Nanobody design against a Ruminococcus DUF3781 domain-containing protein

The target is a DUF3781 domain-containing protein from Ruminococcus: MKDNIELLKHIDELHTTDMGELRIARNTGCAPANAVEFCREIITDCDAVITRRGKNFYALCGGIEITVNASSFTIITAHKHRENIDN

The starting nanobody, numbered sequentially along the chain, is: QVQLQESGGGLVQAGGSLRLSCAAAGRLSSRGVVGWFRQAPGKEREFVGTMFLKSGIAYYADSVKGRFIISRDNAKNTVYLQMNSLKPEDTAVYYCAAAEKFDTDPSAYLYWGQGTQVTVSS

Predicted structure:
Amino acid sequence: MKDNIELLKHIDELHTTDMGELRIARNTGCAPANAVEFCREIITDCDAVITRRGKNFYALCGGIEITVNASSFTIITAHKHRENIDN
Amino acid sequence: QVQLQESGGGLVQAGGSLRLSCAAAGRLSSRGVVGWFRQAPGKEREFVGTMFLKSGIAYYADSVKGRFIISRDNAKNTVYLQMNSLKPEDTAVYYCAAAEKFDTDPSAYLYWGQGTQVTVSS
Repeated sequence: MKDNIELLKHIDELHTTDMGELRIARNTGCAPANAVEFCREIITDCDAVITRRGKNFYALCGGIEITVNASSFTIITAHKHRENIDN
Repeated sequence: QVQLQESGGGLVQAGGSLRLSCAAAGRLSSRGVVGWFRQAPGKEREFVGTMFLKSGIAYYADSVKGRFIISRDNAKNTVYLQMNSLKPEDTAVYYCAAAEKFDTDPSAYLYWGQGTQVTVSS
């Protein structure tokens, strides 16, 4: 399955709610008005690993994970992602 | 090939402000980033923040967000770090660096400045 193709096909449809803007800004330090464009930059300007789990896409790039609803392309959140590495 | 040079470091009292500059010579990728890192004595190099060169949007480490602002002047090919509400814990050598893709890990950055010292006194 080519989850990156599906999300990238709809990249211009990305949007978020007022609460989503505040949450993304809190988590990333960007201005709330820049929340959507920050996420678009992460998803498109990096070697993002995009997967789909349940109803959401998850894009991981540069230590940041972005959650996007796969039906509406609403950005739910962006946060620092810590890998769990079991040896 | 890109060459980077930081300037604007110095001594400042806690609560004060300082603006660092990162002048770039050569061609920066419009799809890349310019980031700021810092290293205090005895510690590893720490991510401070980075800016997407395409959009001018910046991302910051938790320890500095709300206090530091990355900006740029495209006419001068220069990126700035405005540091406000400085704390003694911000004392470090500050580096600018360039990469072709977003990352918070210093190992992803290809070009580095020589560093500028910032000392925040109590």

Nothing here was measured; all structures and outcomes are computed predictions.

The first mutant changes binder phenylalanine 52 to tyrosine in CDR2, where the original ring rests against Phe38, Glu41 and Ile42 of a target helix. It is far inferior by the score, so the starting design remains the parent. The model cannot place the mutant reliably; perhaps the lengthened, rigid side chain fits poorly against the helix.

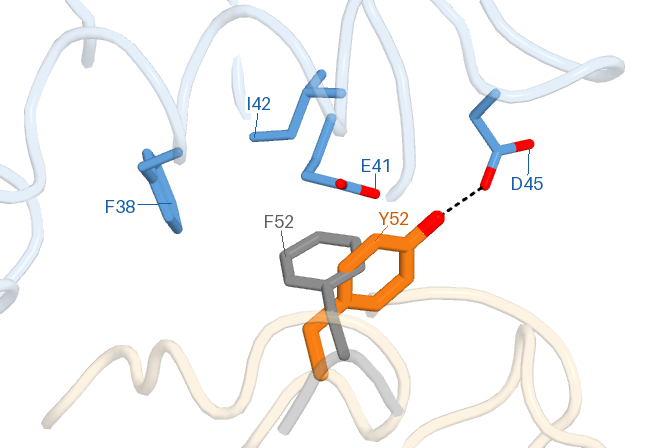
Phenylalanine 52 to tyrosine near target Phe38, Glu41, Ile42 and Asp45, with the old side chain gray, the new one orange and target residues blue. Only one of the repeated predictions is pictured each time, with dashes for its possible hydrogen bonds; some don't hold up in repeat predictions, and the text doesn't count them.

Next come two CDR3 replacements, phenylalanine 102 to glutamine and aspartate 103 to leucine. Binder Phe102 lies against target Ile42, Gly62 and Ile64, while Asp103 only grazes Gly62. The pair underperforms in silico and is dropped. Its binding geometry is uncertain. A polar amide would plausibly suit the two isoleucines poorly, but the leucine may also contribute.

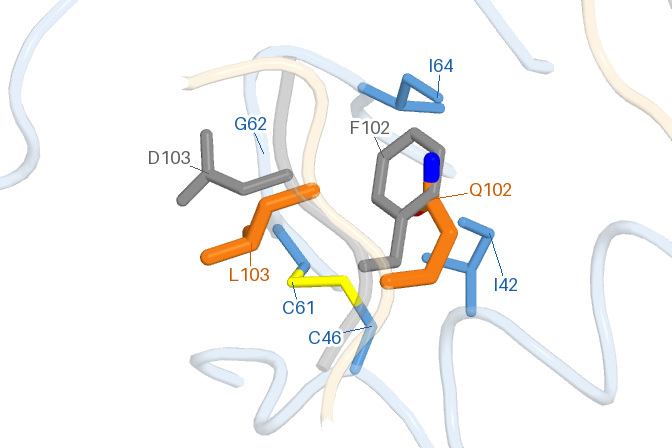
Phenylalanine 102 to glutamine and aspartate 103 to leucine, with target Ile42, Gly62 and Ile64.

Another mutant combines serine 55 to glycine in CDR2 with threonine 104 to arginine in CDR3. The serine hydrogen-bonds to target Glu41 through both backbone and side chain, and the threonine just reaches target Gly62. The combination is computed to be unfavorable, with no dependable placement. Losing the serine hydroxyl could be responsible, as could bringing a positive charge near target Lys80.

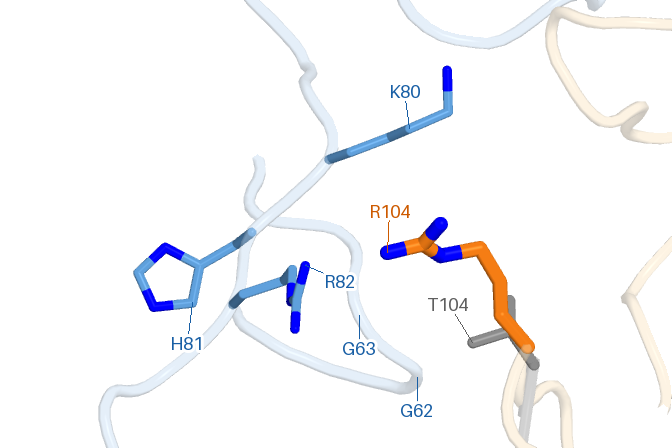
Threonine 104 to arginine, with target Gly62, Gly63, Lys80 and Arg82.

Alanine 58 to tryptophan enlarges a CDR2 residue that has only marginal contact with target Cys30. This mutant is inferior to the parent by the score. Its position on the target is unresolved, and crowding by the large indole is only a guess at the cause.

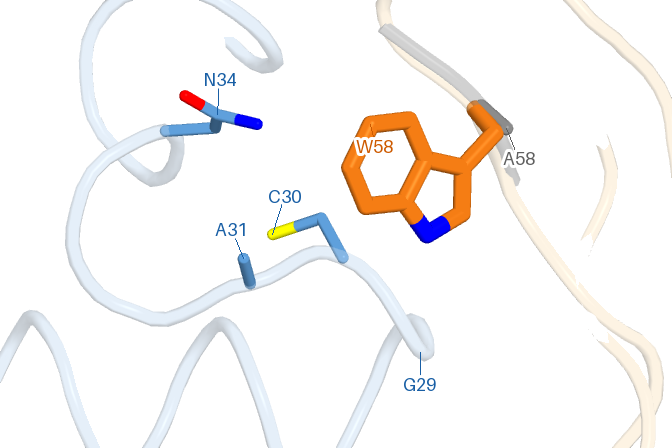
Alanine 58 to tryptophan, with target Gly29, Cys30, Ala31 and Asn34.

Phenylalanine 52 to histidine puts a smaller, more polar ring at the contact with target Phe38, Glu41 and Ile42. It underperforms by a wide margin in silico. No trustworthy complex emerges, which suggests that aromatic character alone does not satisfy this largely nonpolar patch.

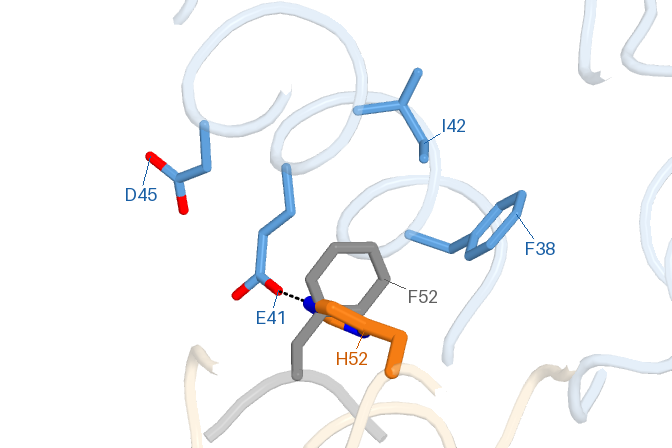
Phenylalanine 52 to histidine, with target Phe38, Glu41, Ile42 and Asp45.

At the same contact, phenylalanine 52 to aspartate exchanges the ring for a short acid. The replacement is computed to be strongly unfavorable. The model finds no convincing arrangement, probably because the carboxylate gives up nonpolar contact and sits near the like charges of target Glu41 and Asp45.

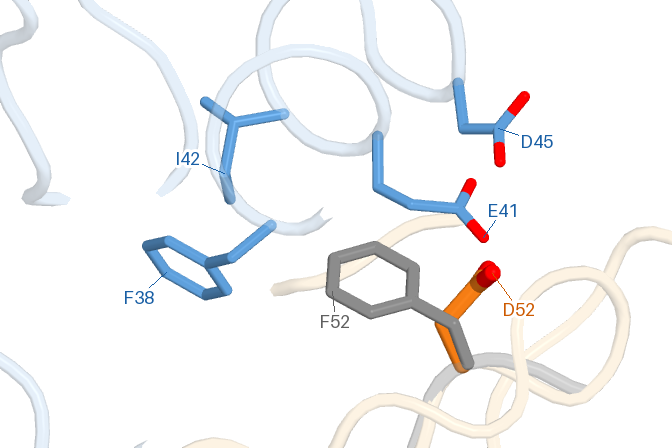
Phenylalanine 52 to aspartate, laid onto the parent's pose, with target Phe38, Glu41, Ile42 and Asp45.

Phenylalanine 52 to lysine is then paired with phenylalanine 102 to tryptophan, altering both binder rings that touch target Ile42. By the score, the mutant is inferior. Its contacts cannot be read reliably. Lysine could in principle pair with target Glu41, but its charge near nonpolar residues, or the bulk of tryptophan, may outweigh any gain.

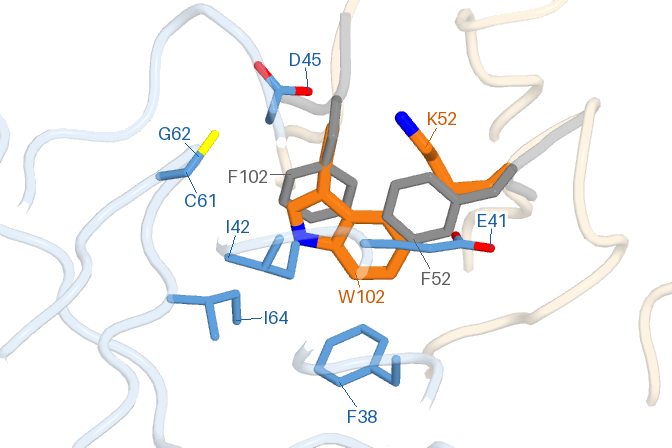
Phenylalanine 52 to lysine and phenylalanine 102 to tryptophan, with target Phe38, Glu41, Ile42, Gly62 and Ile64.

In CDR1, arginine 31 to tyrosine replaces a residue that only brushes target Asp45. The mutant is about level with the parent in silico and is not kept. The tyrosine makes no lasting contact, so the position seems peripheral. Elsewhere, binder Phe102 gains contact with target Cys46, while binder Tyr60 loses its backbone hydrogen bond to Thr28 and its contact with Gly29.

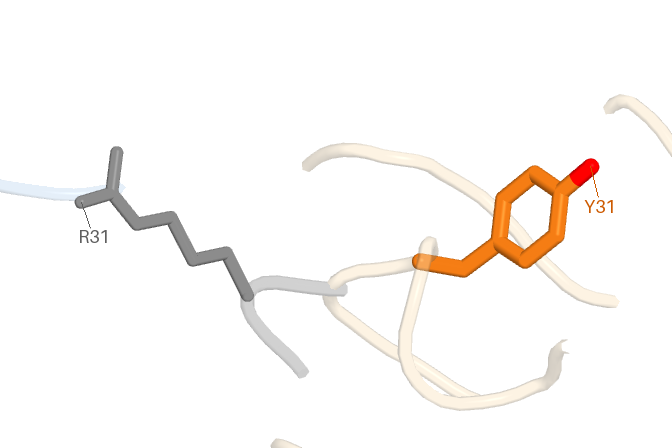
Arginine 31 to tyrosine, with the old binder laid onto the new pose and no target residue close enough to draw.

Serine 55 to aspartate is tried with aspartate 103 to leucine, changing the hydrogen-bond partner of target Glu41 and the light contact with target Gly62. Together they are computed to be unfavorable, and the docking is uncertain. Repulsion between the new aspartate and Glu41 is a reasonable suspect, although the leucine is never tested alone.

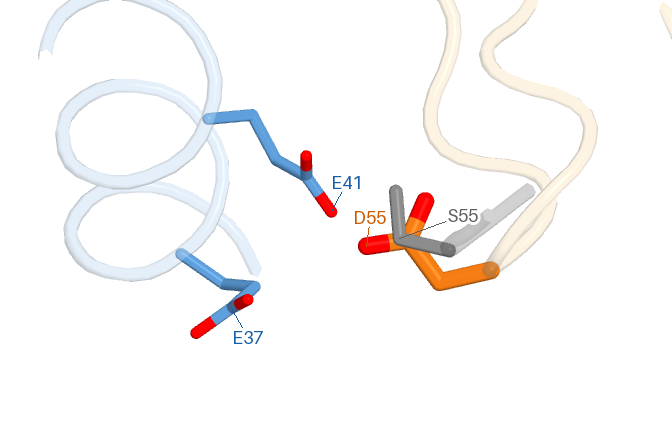
Serine 55 to aspartate, with target Glu37 and Glu41.

The next mutant carries phenylalanine 52 to serine, at the helix contact, and lysine 101 to arginine in CDR3, where the lysine touches target Cys46 and forms a salt bridge with Asp47. The score is essentially unchanged, and the parent stands. Binder Ser52 now hydrogen-bonds to target Glu41, Arg101 keeps the salt bridge, and Ser55 packs less against Glu41. The new hydrogen bond may offset the lost ring, though the arginine could also be compensating.

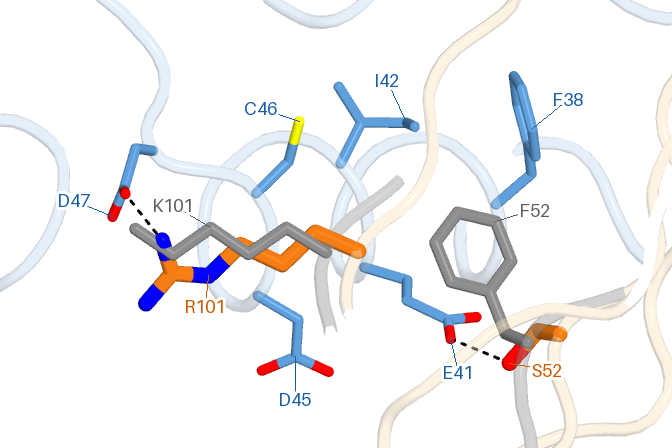
Phenylalanine 52 to serine and lysine 101 to arginine, with target Phe38, Glu41, Ile42, Cys46 and Asp47.

Phenylalanine 102 to tyrosine adds a hydroxyl to the ring that meets target Ile42, Gly62 and Ile64. This mutant underperforms the parent in silico and cannot be positioned with confidence. Taken with the glutamine and tryptophan mutants, it suggests a snug, nonpolar site that resists added polarity or bulk.

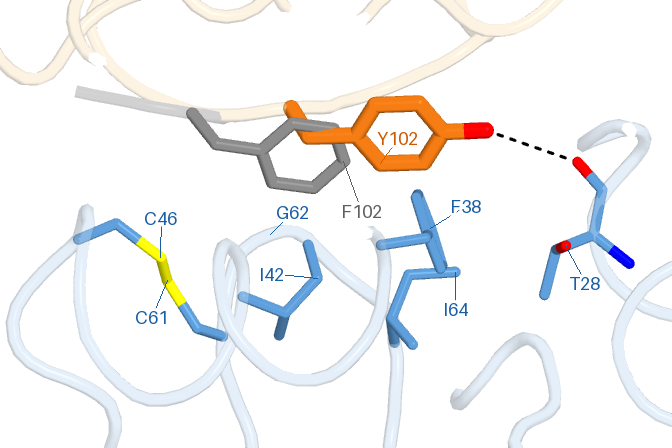
Phenylalanine 102 to tyrosine, with target Phe38, Ile42, Gly62 and Ile64.

Phenylalanine 52 to alanine leaves only a methyl group facing target Phe38, Glu41 and Ile42. The replacement is computed to be unfavorable, though less so than tyrosine, histidine or aspartate. Again the complex is poorly defined. Alanine presumably surrenders the packing without offering the hydrogen bond that serine makes.

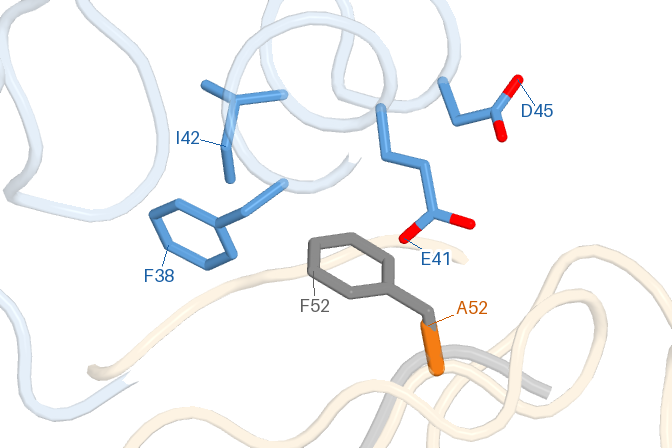
Phenylalanine 52 to alanine, with target Phe38, Glu41, Ile42 and Asp45.

Lysine 54 to arginine alters a CDR2 residue in glancing contact with target Glu41 and Asp45. It is computed to be roughly neutral and is not carried forward. The arginine forms salt bridges with target Glu37 and Glu41, and binder Asp62 gains one with Lys80, but binder Tyr60 loses its hold on Thr28 and Gly29. These changes may cancel, and exposed salt bridges often add little.

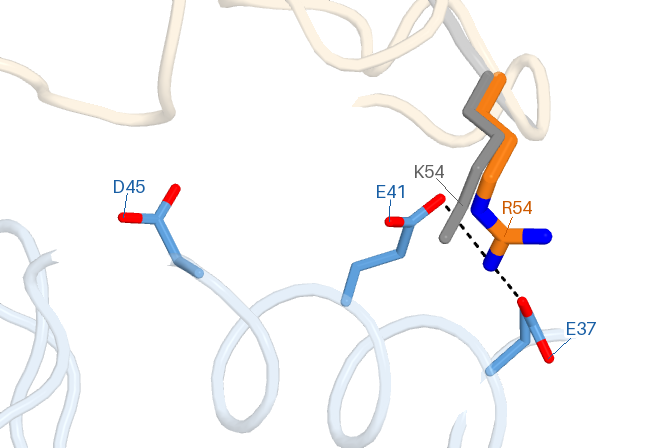
Lysine 54 to arginine, with target Glu37, Glu41 and Asp45.

Threonine 104 to isoleucine changes the CDR3 residue that just reaches target Gly62. The mutant outperforms in silico and becomes the parent. Ile104 makes a backbone-to-backbone hydrogen bond with Gly62 and packs against target Gly63 and Lys80. The branched, nonpolar side chain probably settles onto this surface and holds the two backbones together, which the arginine tried earlier may have been unable to do.

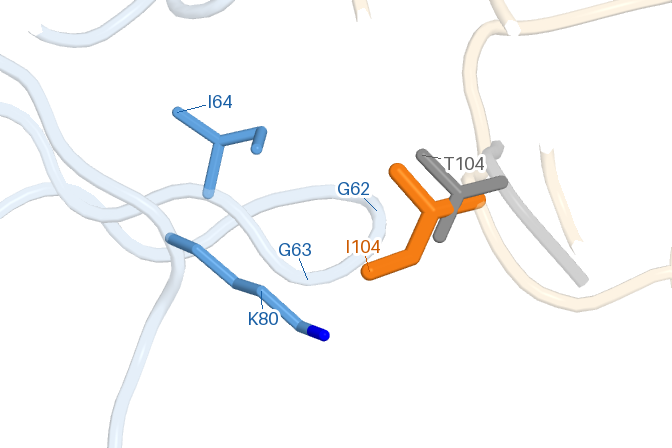
Threonine 104 to isoleucine, with target Gly62, Gly63, Ile64 and Lys80.

On this parent, tyrosine 59 to isoleucine in CDR2 is combined with aspartate 103 to threonine. The tyrosine contacts target Thr28, Phe38 and Ile64, and the aspartate now rests on target Gly62. The mutant is far superior by the score, and both replacements are kept. Ile59 packs against Thr28, Cys30 and Phe38, while Thr103 stays on Gly62. Binder Lys54 gains a salt bridge with target Asp45, and target Lys80 gains a hydrogen bond from the binder Tyr60 backbone and a salt bridge with binder Asp62. Tyr60 leaves target Gly29, and binder Lys65 loses its hydrogen bond to Asn27. A smaller residue at 59 may let the binder seat better, and removing a charge at 103 may ease its burial, but the effects cannot be separated.

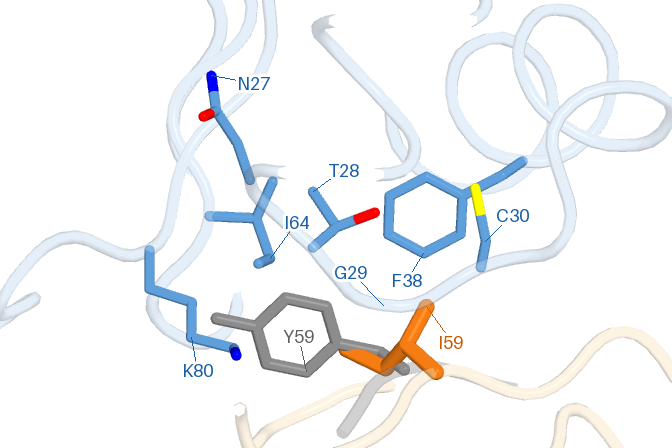
Tyrosine 59 to isoleucine, with target Thr28, Cys30, Phe38, Ile64 and Lys80.

Phenylalanine 52 to methionine, made on the updated parent, puts a flexible thioether where the ring meets target Phe38, Glu41 and Ile42. It is computed to be favorable and is retained. Met52 touches the same three residues, so the contacts alone do not explain the gain. Methionine may keep the nonpolar packing while adapting more closely to the helix.

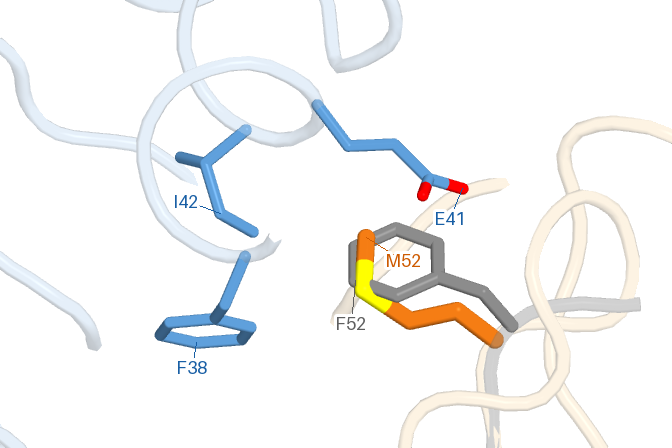
Phenylalanine 52 to methionine, with target Phe38, Glu41 and Ile42.

The best design overall carries Met52, Ile59, Thr103 and Ile104. It is far superior to the start by the score, and its interface is predicted with confidence. Its sequence is: QVQLQESGGGLVQAGGSLRLSCAAAGRLSSRGVVGWFRQAPGKEREFVGTMMLKSGIAIYADSVKGRFIISRDNAKNTVYLQMNSLKPEDTAVYYCAAAEKFTIDPSAYLYWGQGTQVTVSS

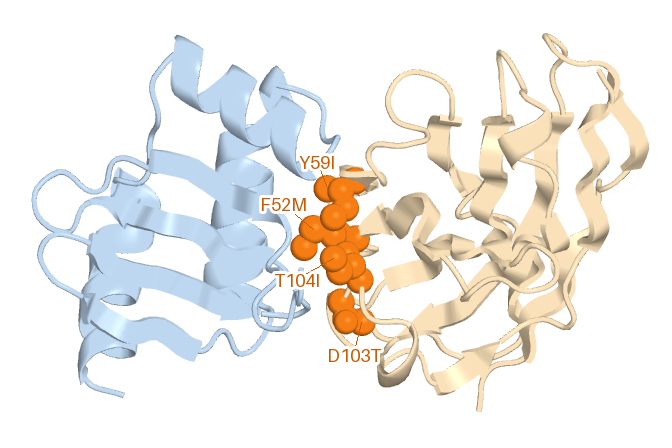
The final complex, with the target pale blue, the binder pale orange and the side chains that differ from the start as orange spheres.

The predictions favor a binder that covers target Phe38, Ile42 and Ile64 with well-fitted nonpolar side chains: methionine at 52, phenylalanine at 102, and isoleucine at 57 and 59. They also favor isoleucine at 104 against target Gly63 and Lys80, with its backbone bonded to Gly62. Threonine at 103 is supported only together with Ile59.

Around this core, the modelled interface pairs binder Ser55 with target Glu41, Lys54 with Asp45, Lys101 with Asp47 and Asp62 with Lys80, while binder Tyr60 and Lys65 bond to the target backbone at Thr28 and Arg26. Arginine at 54 and tyrosine at 31 bring no predicted gain. The predictions argue against tyrosine, histidine, aspartate or alanine at 52, tyrosine at 102 and tryptophan at 58. With less certainty, because they come from paired replacements, they also discourage lysine at 52, glutamine or tryptophan at 102, giving up Ser55, leucine at 103 and arginine at 104.